Binder design against an archaeal CP-type G domain-containing protein

A tryptophan near the N-terminus stands out in the site on this archaeal CP-type G domain-containing protein. Beside it lie a helix rich in polar side chains and a charged loop. The binder is a helical miniprotein of 91 residues. All structures are computed, and each reported change in binding comes from a model's assessment of the interface, with nothing measured.

Target sequence: MVSFWKIVNSVIRDADILLLVLDARMPELTRNREIEQKVKNQGKRIIYVLNKCDLVSKKEIEKMNQDYTPSVFISSKEKLGGTLLFKKIMRLSQGEKCVVGVLGYPNVGKSSVINLLKGKGSASVSSQSGHTRGIQFVKAKGKLKLIDTPGVLPFKEKDIERQVLIGSINSEQIEEPDYFAVKLIDKYPNLFEKYFDEKYDGDGYDFLERVAIKKNILKKGGKADLQRFGRKILKDWQTGKVHMVK

Starting binder: MEELIKEFRKIVEKYVAEKDRKLMMEVFEQALDRAFGIADLPRAEATGRRFIKKFEEILSTNLSAEKKARKMMNAADDIIEEVVDQVIAEQ

Co-folded model of the target and the binder:
């Protein structure tokens, strides 16, 4: 929970333009007015990216143009709107070099938006402060730098069941399985302590990392593979395995 | 901001076992950072005092440290939502 906010704050600080990614099917439910205000208060510029627009009607799109300004409608699944998004960014930057950051709730398609701007075969640019925040930069088309680490906005606790429902349509395709796994661990720590024989100290992210290392679920280079482990936890939860512990 | 943190630390020392104090301070400091990110100084300070009042109520209960932290985060979310609405209405 706390580590997600640290990344969000770093993305806002380091970017010139923030892309606020919404799900076009439910733009108000995936909108975070707190973050909009924070971005504006820091003098940063916003573009609303209404993703999954292939699933909404023209009438709905026309209404959204009035409510979300400036906006770009994209479908990362259909690979539509990337050129328009790039042009809107360049217009806002007045053709100058700029750093672009991406923010949004889980499962709105933030990684797909990042990939749309990167294009094929983009090389990573090393972190400016790799020992501190771990924020990664990549070159995008033109003169853009893109923060490759999306800012994942946490949902309120009361909204978790709704968020899991929204994400469960394609549970194997959940973008942030570590986020949802952390939410489950924080909500049911006694169950996960027993399931993994590991102590919970109030931080589900730390728990997830320690257990991943303990179970040798690692990326190349020996760091915890939180994506893979998060997906395993969600599968174990959905199939009832966590509840079957002594 | 520092004055609010010092004030809340005294409350945490009053109600919270030493092993749990870092967690409670982190929850408060995160809430405070959020308030100062969305509001001008007077409103952010007033919001910080709302957090202190509500969090002290929660810390005084018999709940586990985990449940207290969750209730504090939920209360902060509700208060922040109200403050955001106020700031937007004034624009």
């Amino acid at each position: 929970m706390v580590s997600f906010w640290k990344i969000v704050n770093s993305v806002i600080r380091d970017a010139d333009i923030l892309l606020l990614v919404l799900d076009a099917r439910m733009p108000e439910l995936t909108r975070n007015r707190e973050i909009e205000q924070k971005v504006k208060n820091q003098g940063k510029r916003i573009i609303y990216v209404l993703n999954k627009c292939d699933l909404v009607s023209k009438k709905e799109i026309e209404k959204m143009n009035q409510d979300y300004t400036p906006s770009v409608f994209i479908s990362s699944k259909e690979k539509l709107g990337g050129t328009l998004l790039f042009k809107k960014i360049m217009r806002l930057s007045q053709g100058e070099k700029c750093v672009v950051g991406v923010l949004g709730y889980p499962n709105v398609g933030k990684s797909s938006v990042i990939n749309l701007l990167k294009g094929k075969g983009s090389a990573s640019v090393s972190s400016q402060s790799g020992h501190t925040r771990g924020i990664q930069f990549v070159k995008a088309k033109g003169k853009l730098k893109l923060i490759d680490t999306p800012g994942v906005l946490p949902f309120k606790e009361k909204d978790i069941e709704r968020q899991v429902l929204i994400g469960s349509i394609n549970s194997e395709q959940i973008e942030e399985p570590d986020y949802f796994a952390v939410k489950l661990i924080d909500k049911y720590p006694n169950l996960f302590e027993k399931y993994f024989d590991e102590k919970y100290d109030g931080d589900g992210y730390d728990f997830l990392e320690r257990v991943a290392i303990k179970k040798n679920i690692l990326k190349k280079g020996g760091k915890a593979d939180l994506q893979r482990f998060g997906r395993k936890i969600l599968k174990d939860w959905q199939t009832g395995k966590v509840h079957m512990v002594k | 901001m520092e004055e609010l943190i010092k004030e809340f630390r005294k409350i945490v020392e009053k109600y919270v076992a030493e092993k749990d104090r870092k967690l409670m301070m982190e929850v408060f400091e995160q809430a405070l950072d959020r308030a100062f990110g969305i509001a001008d100084l007077p409103r952010a300070e007033a919001t910080g005092r709302r957090f202190i009042k509500k969090f002290e109520e929660i810390l005084s209960t018999n709940l586990s440290a985990e449940k207290k932290a969750r209730k504090m985060m939920n209360a902060a979310d509700d208060i922040i939502e109200e403050v955001v609405d106020q700031v937007i209405a004034e624009q």

At the start, the binder's second helix lies against target W5, N9, E34, Q37, K38 and N41. Its fourth helix runs along target R33, E34 and Q37 and reaches loop residues K156 and E157. Every replacement is in the binder, and each candidate is built on and compared with the best design so far. Replacements come in pairs, so their separate effects can only be inferred.

With Q30L and E66F, the modelled interface improves. Q30 rested on target W5, while L30 contacts both W5 and V2, a nonpolar patch that plausibly suits leucine better. On the fourth helix, E66 lay against target Y200, whereas F66 only grazes M1. Both replacements are carried forward.

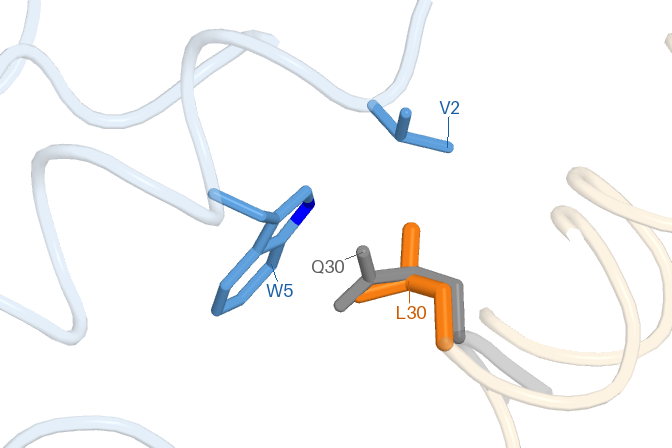
Q30L beside target V2 and W5, with the old side chain in gray, the new one in orange and target residues in blue. Here and below, any dashes link polar atoms that lie close in one sampled model; the description keeps to bonds found in a majority of the models.

D33E with D77N is predicted to weaken binding. E33 keeps the aspartate's hydrogen bond to target N9 and salt bridge with K38, but N77 loses the contact D77 made with target K156. Removing a negative charge beside that lysine may be the cost. The pair is dropped.

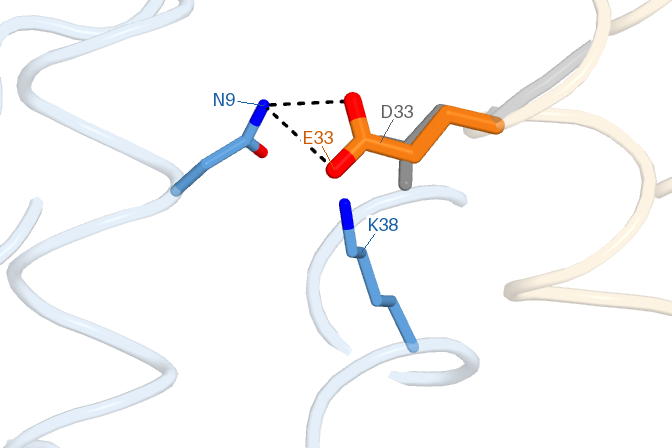
D33E with target N9 and K38, the old binder laid onto the new pose.

Combining D77N and E81M is computed to be strongly unfavorable, and the model cannot place the binder reliably. D77 lay against target K156 and E81 formed a salt bridge with it, so neutralizing both probably leaves this lysine poorly matched. Neither is kept.

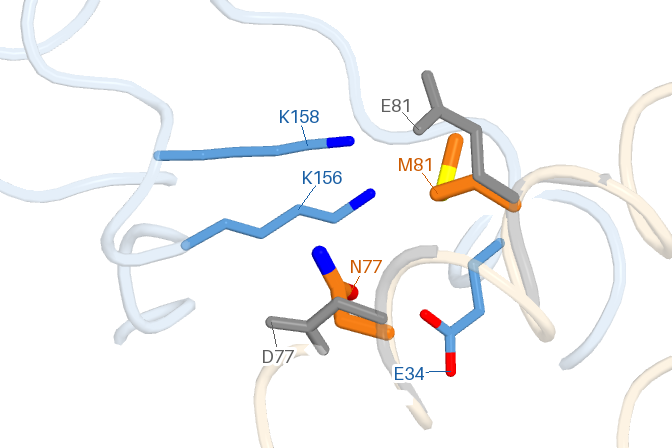
E81M and D77N laid onto the earlier pose, near target E34, K156 and K158.

Under R34N and G37Q, the modelled interface deteriorates sharply, leaving the pose uncertain. Binder R34 lay on target W5 and paired with target E34, while the backbone of G37 hydrogen-bonded to target N41. Asparagine lacks arginine's reach and charge, and glutamine may crowd the close backbone approach. Both are discarded.

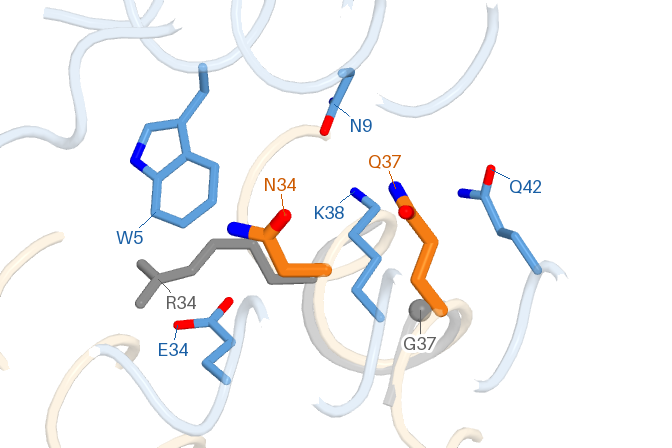
G37Q and R34N laid onto the earlier pose, with target W5, N9, E34, K38 and Q42.

V27L together with F66S is predicted to strengthen binding. V27 on the second helix had no lasting target contact, and the longer L27 just reaches target V2. S66 gives up the phenylalanine's faint contact with target M1. Leucine may extend the nonpolar patch, though such small contact changes do not fully explain the gain. This becomes the best design so far.

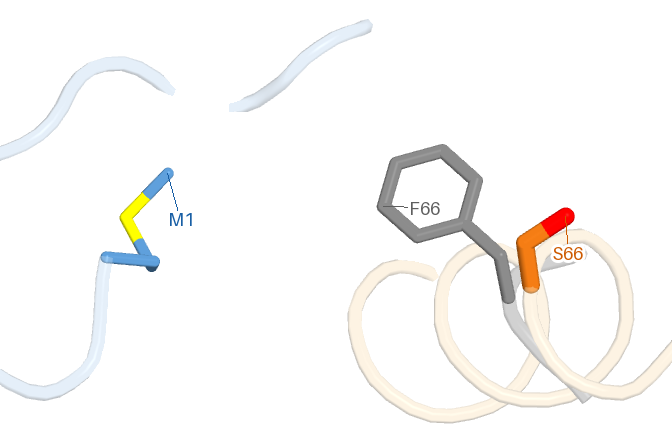
F66S near target M1.

The candidate with D33G and R34L is computed to be highly unfavorable and has no dependable pose. It removes the side chains that bonded to target N9, K38 and E34. Leucine cannot replace a salt bridge, and glycine may also loosen the helix. The pair is set aside.

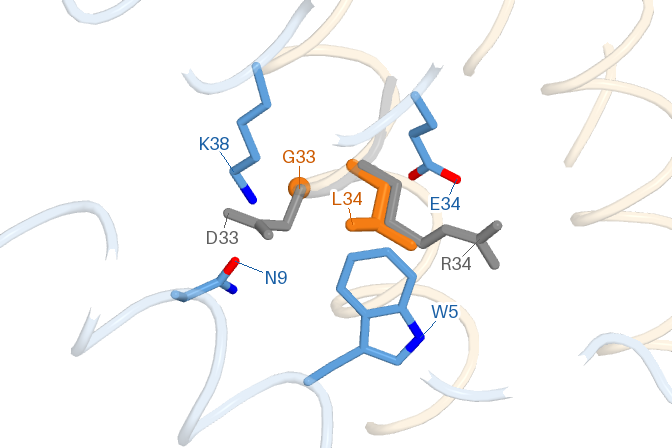
R34L and D33G laid onto the earlier pose, with target W5, N9, E34 and K38.

With M73F and V87I, the modelled interface deteriorates. M73 rested on target M1, and F73 reaches W5 as well. However, I87 only brushes target Q37, where valine packed, and a salt bridge between binder E81 and target K158 disappears. The bulkier side chains may shift the fourth helix, and neither is retained.

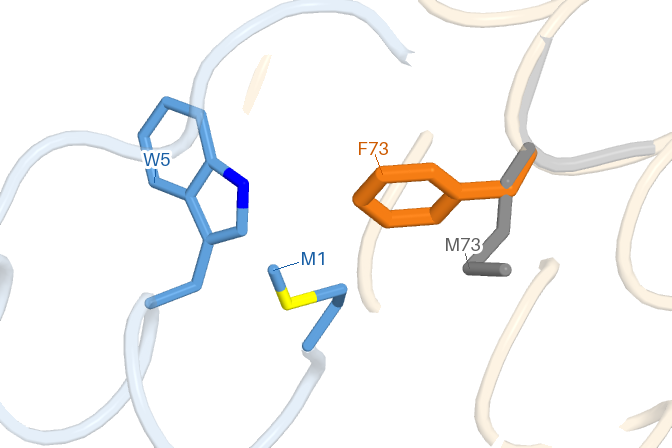
M73F with target M1 and W5, the old binder laid onto the new pose.

E81A and Q91E are predicted to weaken binding. E81 bridged target K156 and K158, while alanine scarcely reaches K156, and binder D78 also loses its salt bridge with K158. E91 preserves the hydrogen bond to target Q37, and binder L23 gains a contact with target G202. The lost charge pairs are the likelier cause, and the candidate is dropped.

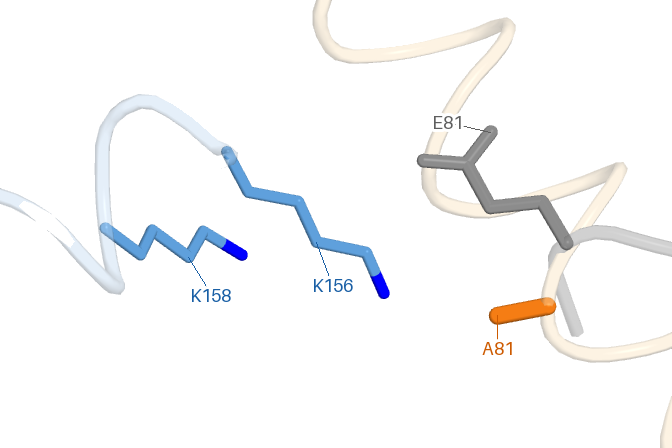
E81A beside target K156 and K158.

For I38N with R70Y, the modelled interface deteriorates greatly and no clear placement emerges. I38 packed against target E34 and Q37, its backbone bonding to N41, while R70 formed a salt bridge with target E157. Asparagine offers less nonpolar surface and tyrosine no positive charge, so either could be responsible. Both are abandoned.

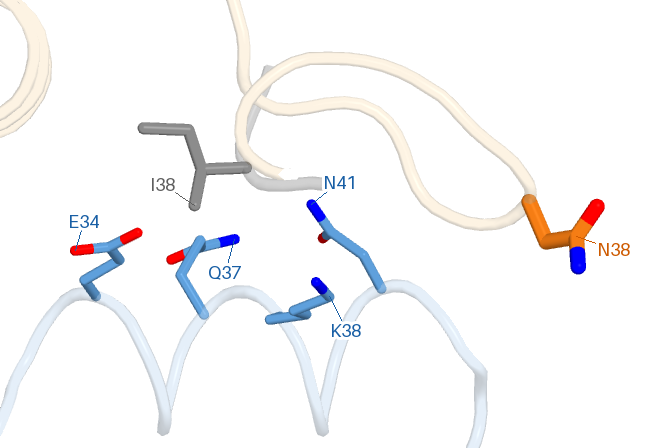
I38N laid onto the earlier pose, among target E34, Q37, K38 and N41.

D33A plus D77Y is predicted to weaken binding severely, with the binder's position left unresolved. Alanine cannot make the bonds D33 made to target N9 and K38, and tyrosine puts a large neutral ring where D77 met target K156. Losing an acid at both places probably contributes. The best design so far stands.

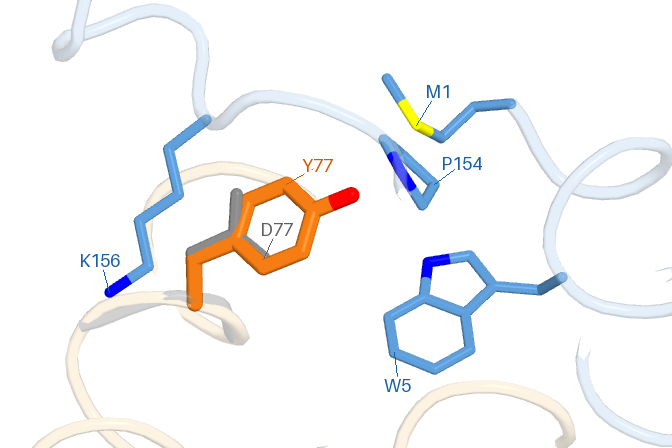
D77Y laid onto the earlier pose, with target M1, W5, P154 and K156.

V84Q and I88E are computed to be unfavorable. Q84 keeps the valine's contacts with target R33 and E34 and adds Q37, while E88 lies against R33 as isoleucine did, without forming a salt bridge. The nonpolar stems of these target side chains may prefer hydrophobic partners. Neither replacement stays.

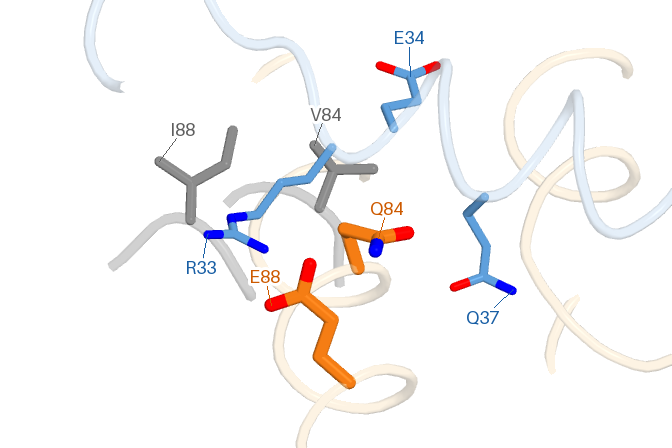
V84Q and I88E against target R33, E34 and Q37.

With I80S and V84E, predicted binding weakens drastically and the model finds no trustworthy arrangement. I80 and V84 both rested on target E34, with V84 also against R33. Serine removes nonpolar bulk, and the new glutamate may repel E34. The pair is rejected.

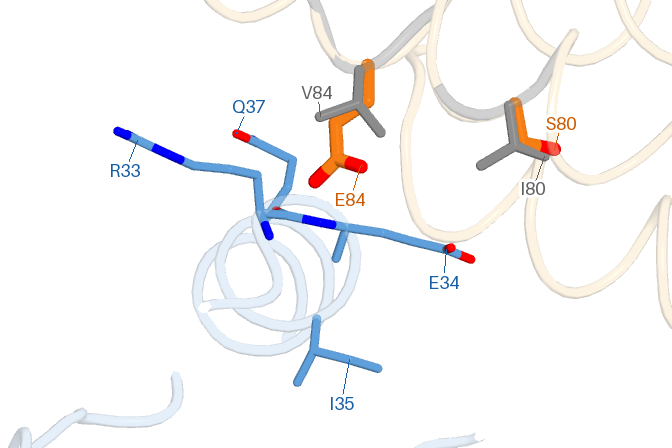
V84E and I80S laid onto the earlier pose, with target R33, E34, I35 and Q37.

N74D with D78E makes the modelled interface deteriorate. N74 hydrogen-bonded to target E157, but D74 hardly contacts it, as expected when an amide donor becomes a like-charged acid. E78 keeps the salt bridge with target K158 and adds packing, so suspicion falls on position 74. Neither is carried forward.

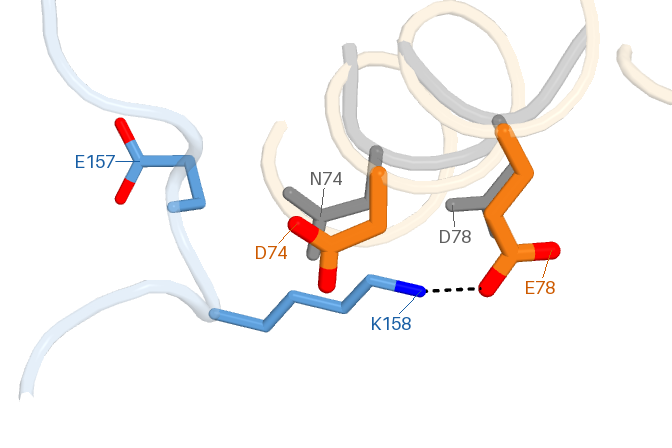
D78E and N74D facing target E157 and K158.

L27K and I88V are computed to be very unfavorable, and the binding pose becomes doubtful. L27 lightly touched target V2, and I88 lay on target R33. A charge near the nonpolar patch or shorter packing on the arginine could hurt, but these contacts do not explain so large a loss. Both are dropped.

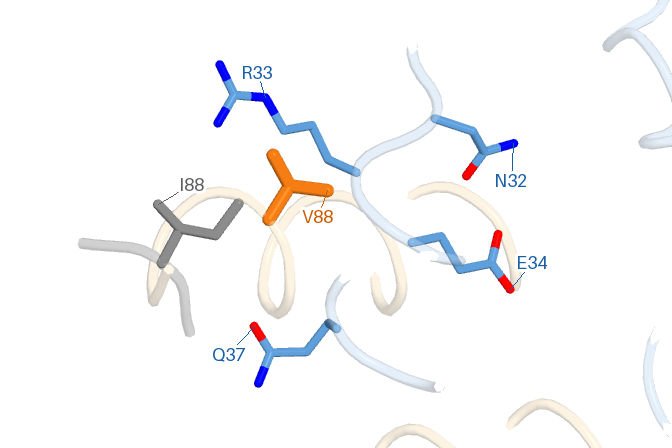
I88V laid onto the earlier pose, with target N32, R33, E34 and Q37.

R34F with Q91N is predicted to weaken binding greatly, and no reliable complex results. Phenylalanine could in principle lie on target W5 as arginine did, but cannot pair with target E34. At the binder's C-terminus, asparagine may be too short for the hydrogen bond Q91 made to target Q37. The candidate is discarded.

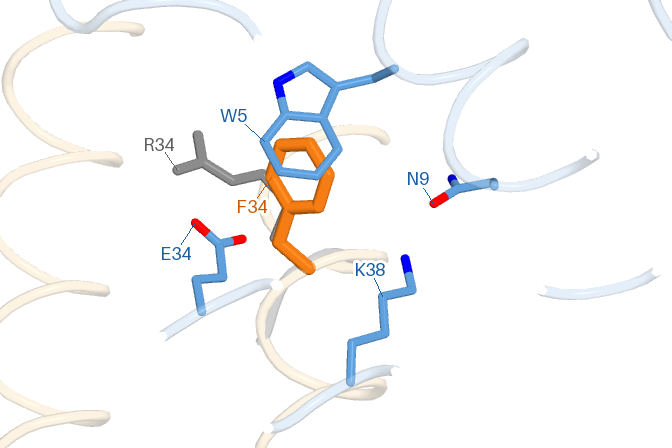
R34F laid onto the earlier pose, with target W5, N9, E34 and K38.

Given L30M and R34I, the modelled interface deteriorates steeply, again without a settled pose. Methionine preserves the nonpolar character that L30 presented to target V2 and W5. Isoleucine removes the arginine's salt bridge with target E34, which seems the more probable cause. Neither is adopted.

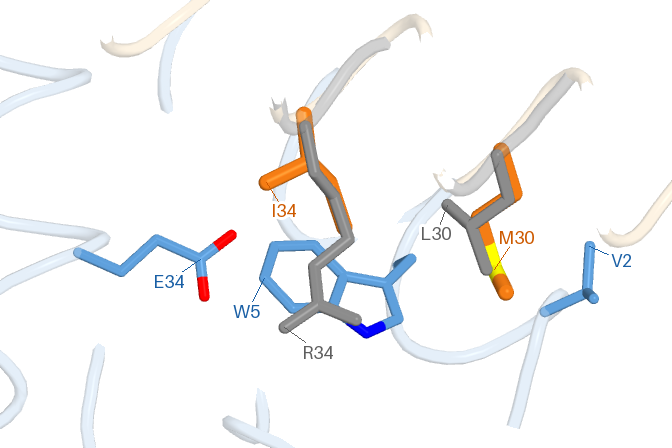
L30M and R34I laid onto the earlier pose, with target V2, W5 and E34.

D77E and I88Y are computed to be unfavorable. Both keep their predecessors' contacts, with target K156 and R33 respectively, and Y88 adds a hydrogen bond to target E36. Elsewhere, binder N74 loses its hydrogen bond to target E157 and binder E81 its salt bridge with K158. The larger side chains may disturb the fit against the loop, and the pair is not kept.

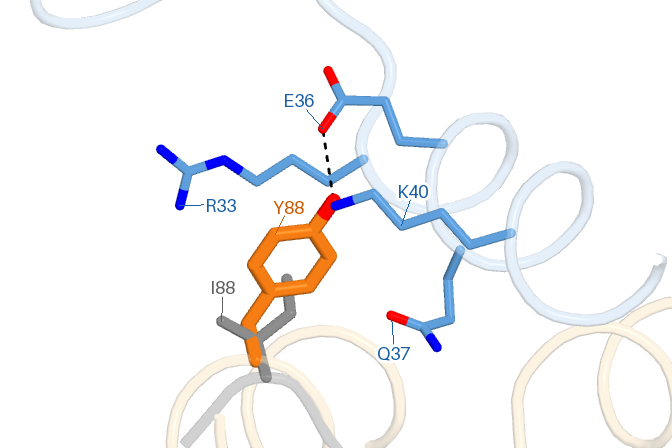
I88Y with target R33, E36, Q37 and K40.

The best design overall carries V27L, Q30L and E66S, the last reached by way of phenylalanine. Its modelled interface is far better than that of the start and is predicted with confidence.

Final binder: MEELIKEFRKIVEKYVAEKDRKLMMELFELALDRAFGIADLPRAEATGRRFIKKFEEILSTNLSASKKARKMMNAADDIIEEVVDQVIAEQ

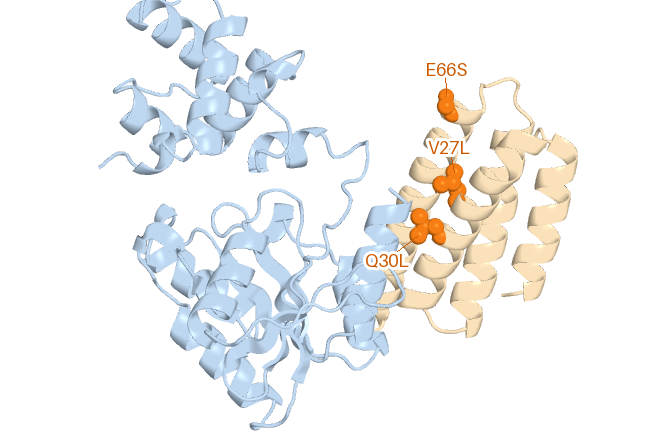
The final complex, with the target in pale blue, the binder in pale orange and side chains that differ from the start as orange spheres.

Against this target, the predictions favor nonpolar side chains around target V2, W5 and M1, supplied by binder L30 and M73, with L27 at the edge. Position 66 needs no steady contact. On the second helix they favor an acid at 33 for target N9 and K38, and arginine at 34 to lie on W5 and pair with target E34. Every candidate lacking that arginine fares far worse, although each also carries another replacement. Binder G37 and I38 complete this helix's contacts through backbone bonds to target N41.

On the fourth helix, the predictions favor matching the target loop residue by residue: R70 and the N74 amide for E157, and acids at 77, 78 and 81 for K156 and K158. Aliphatic I80, V84, V87 and I88 cover target R33, E34 and Q37, with Q91 bonding to Q37. The changes to avoid, as far as paired replacements can show, are neutralizing those charges, placing acids against target E34 or E157, making the aliphatic stripe polar, and adding bulk that gains one contact while bonds to the loop are lost.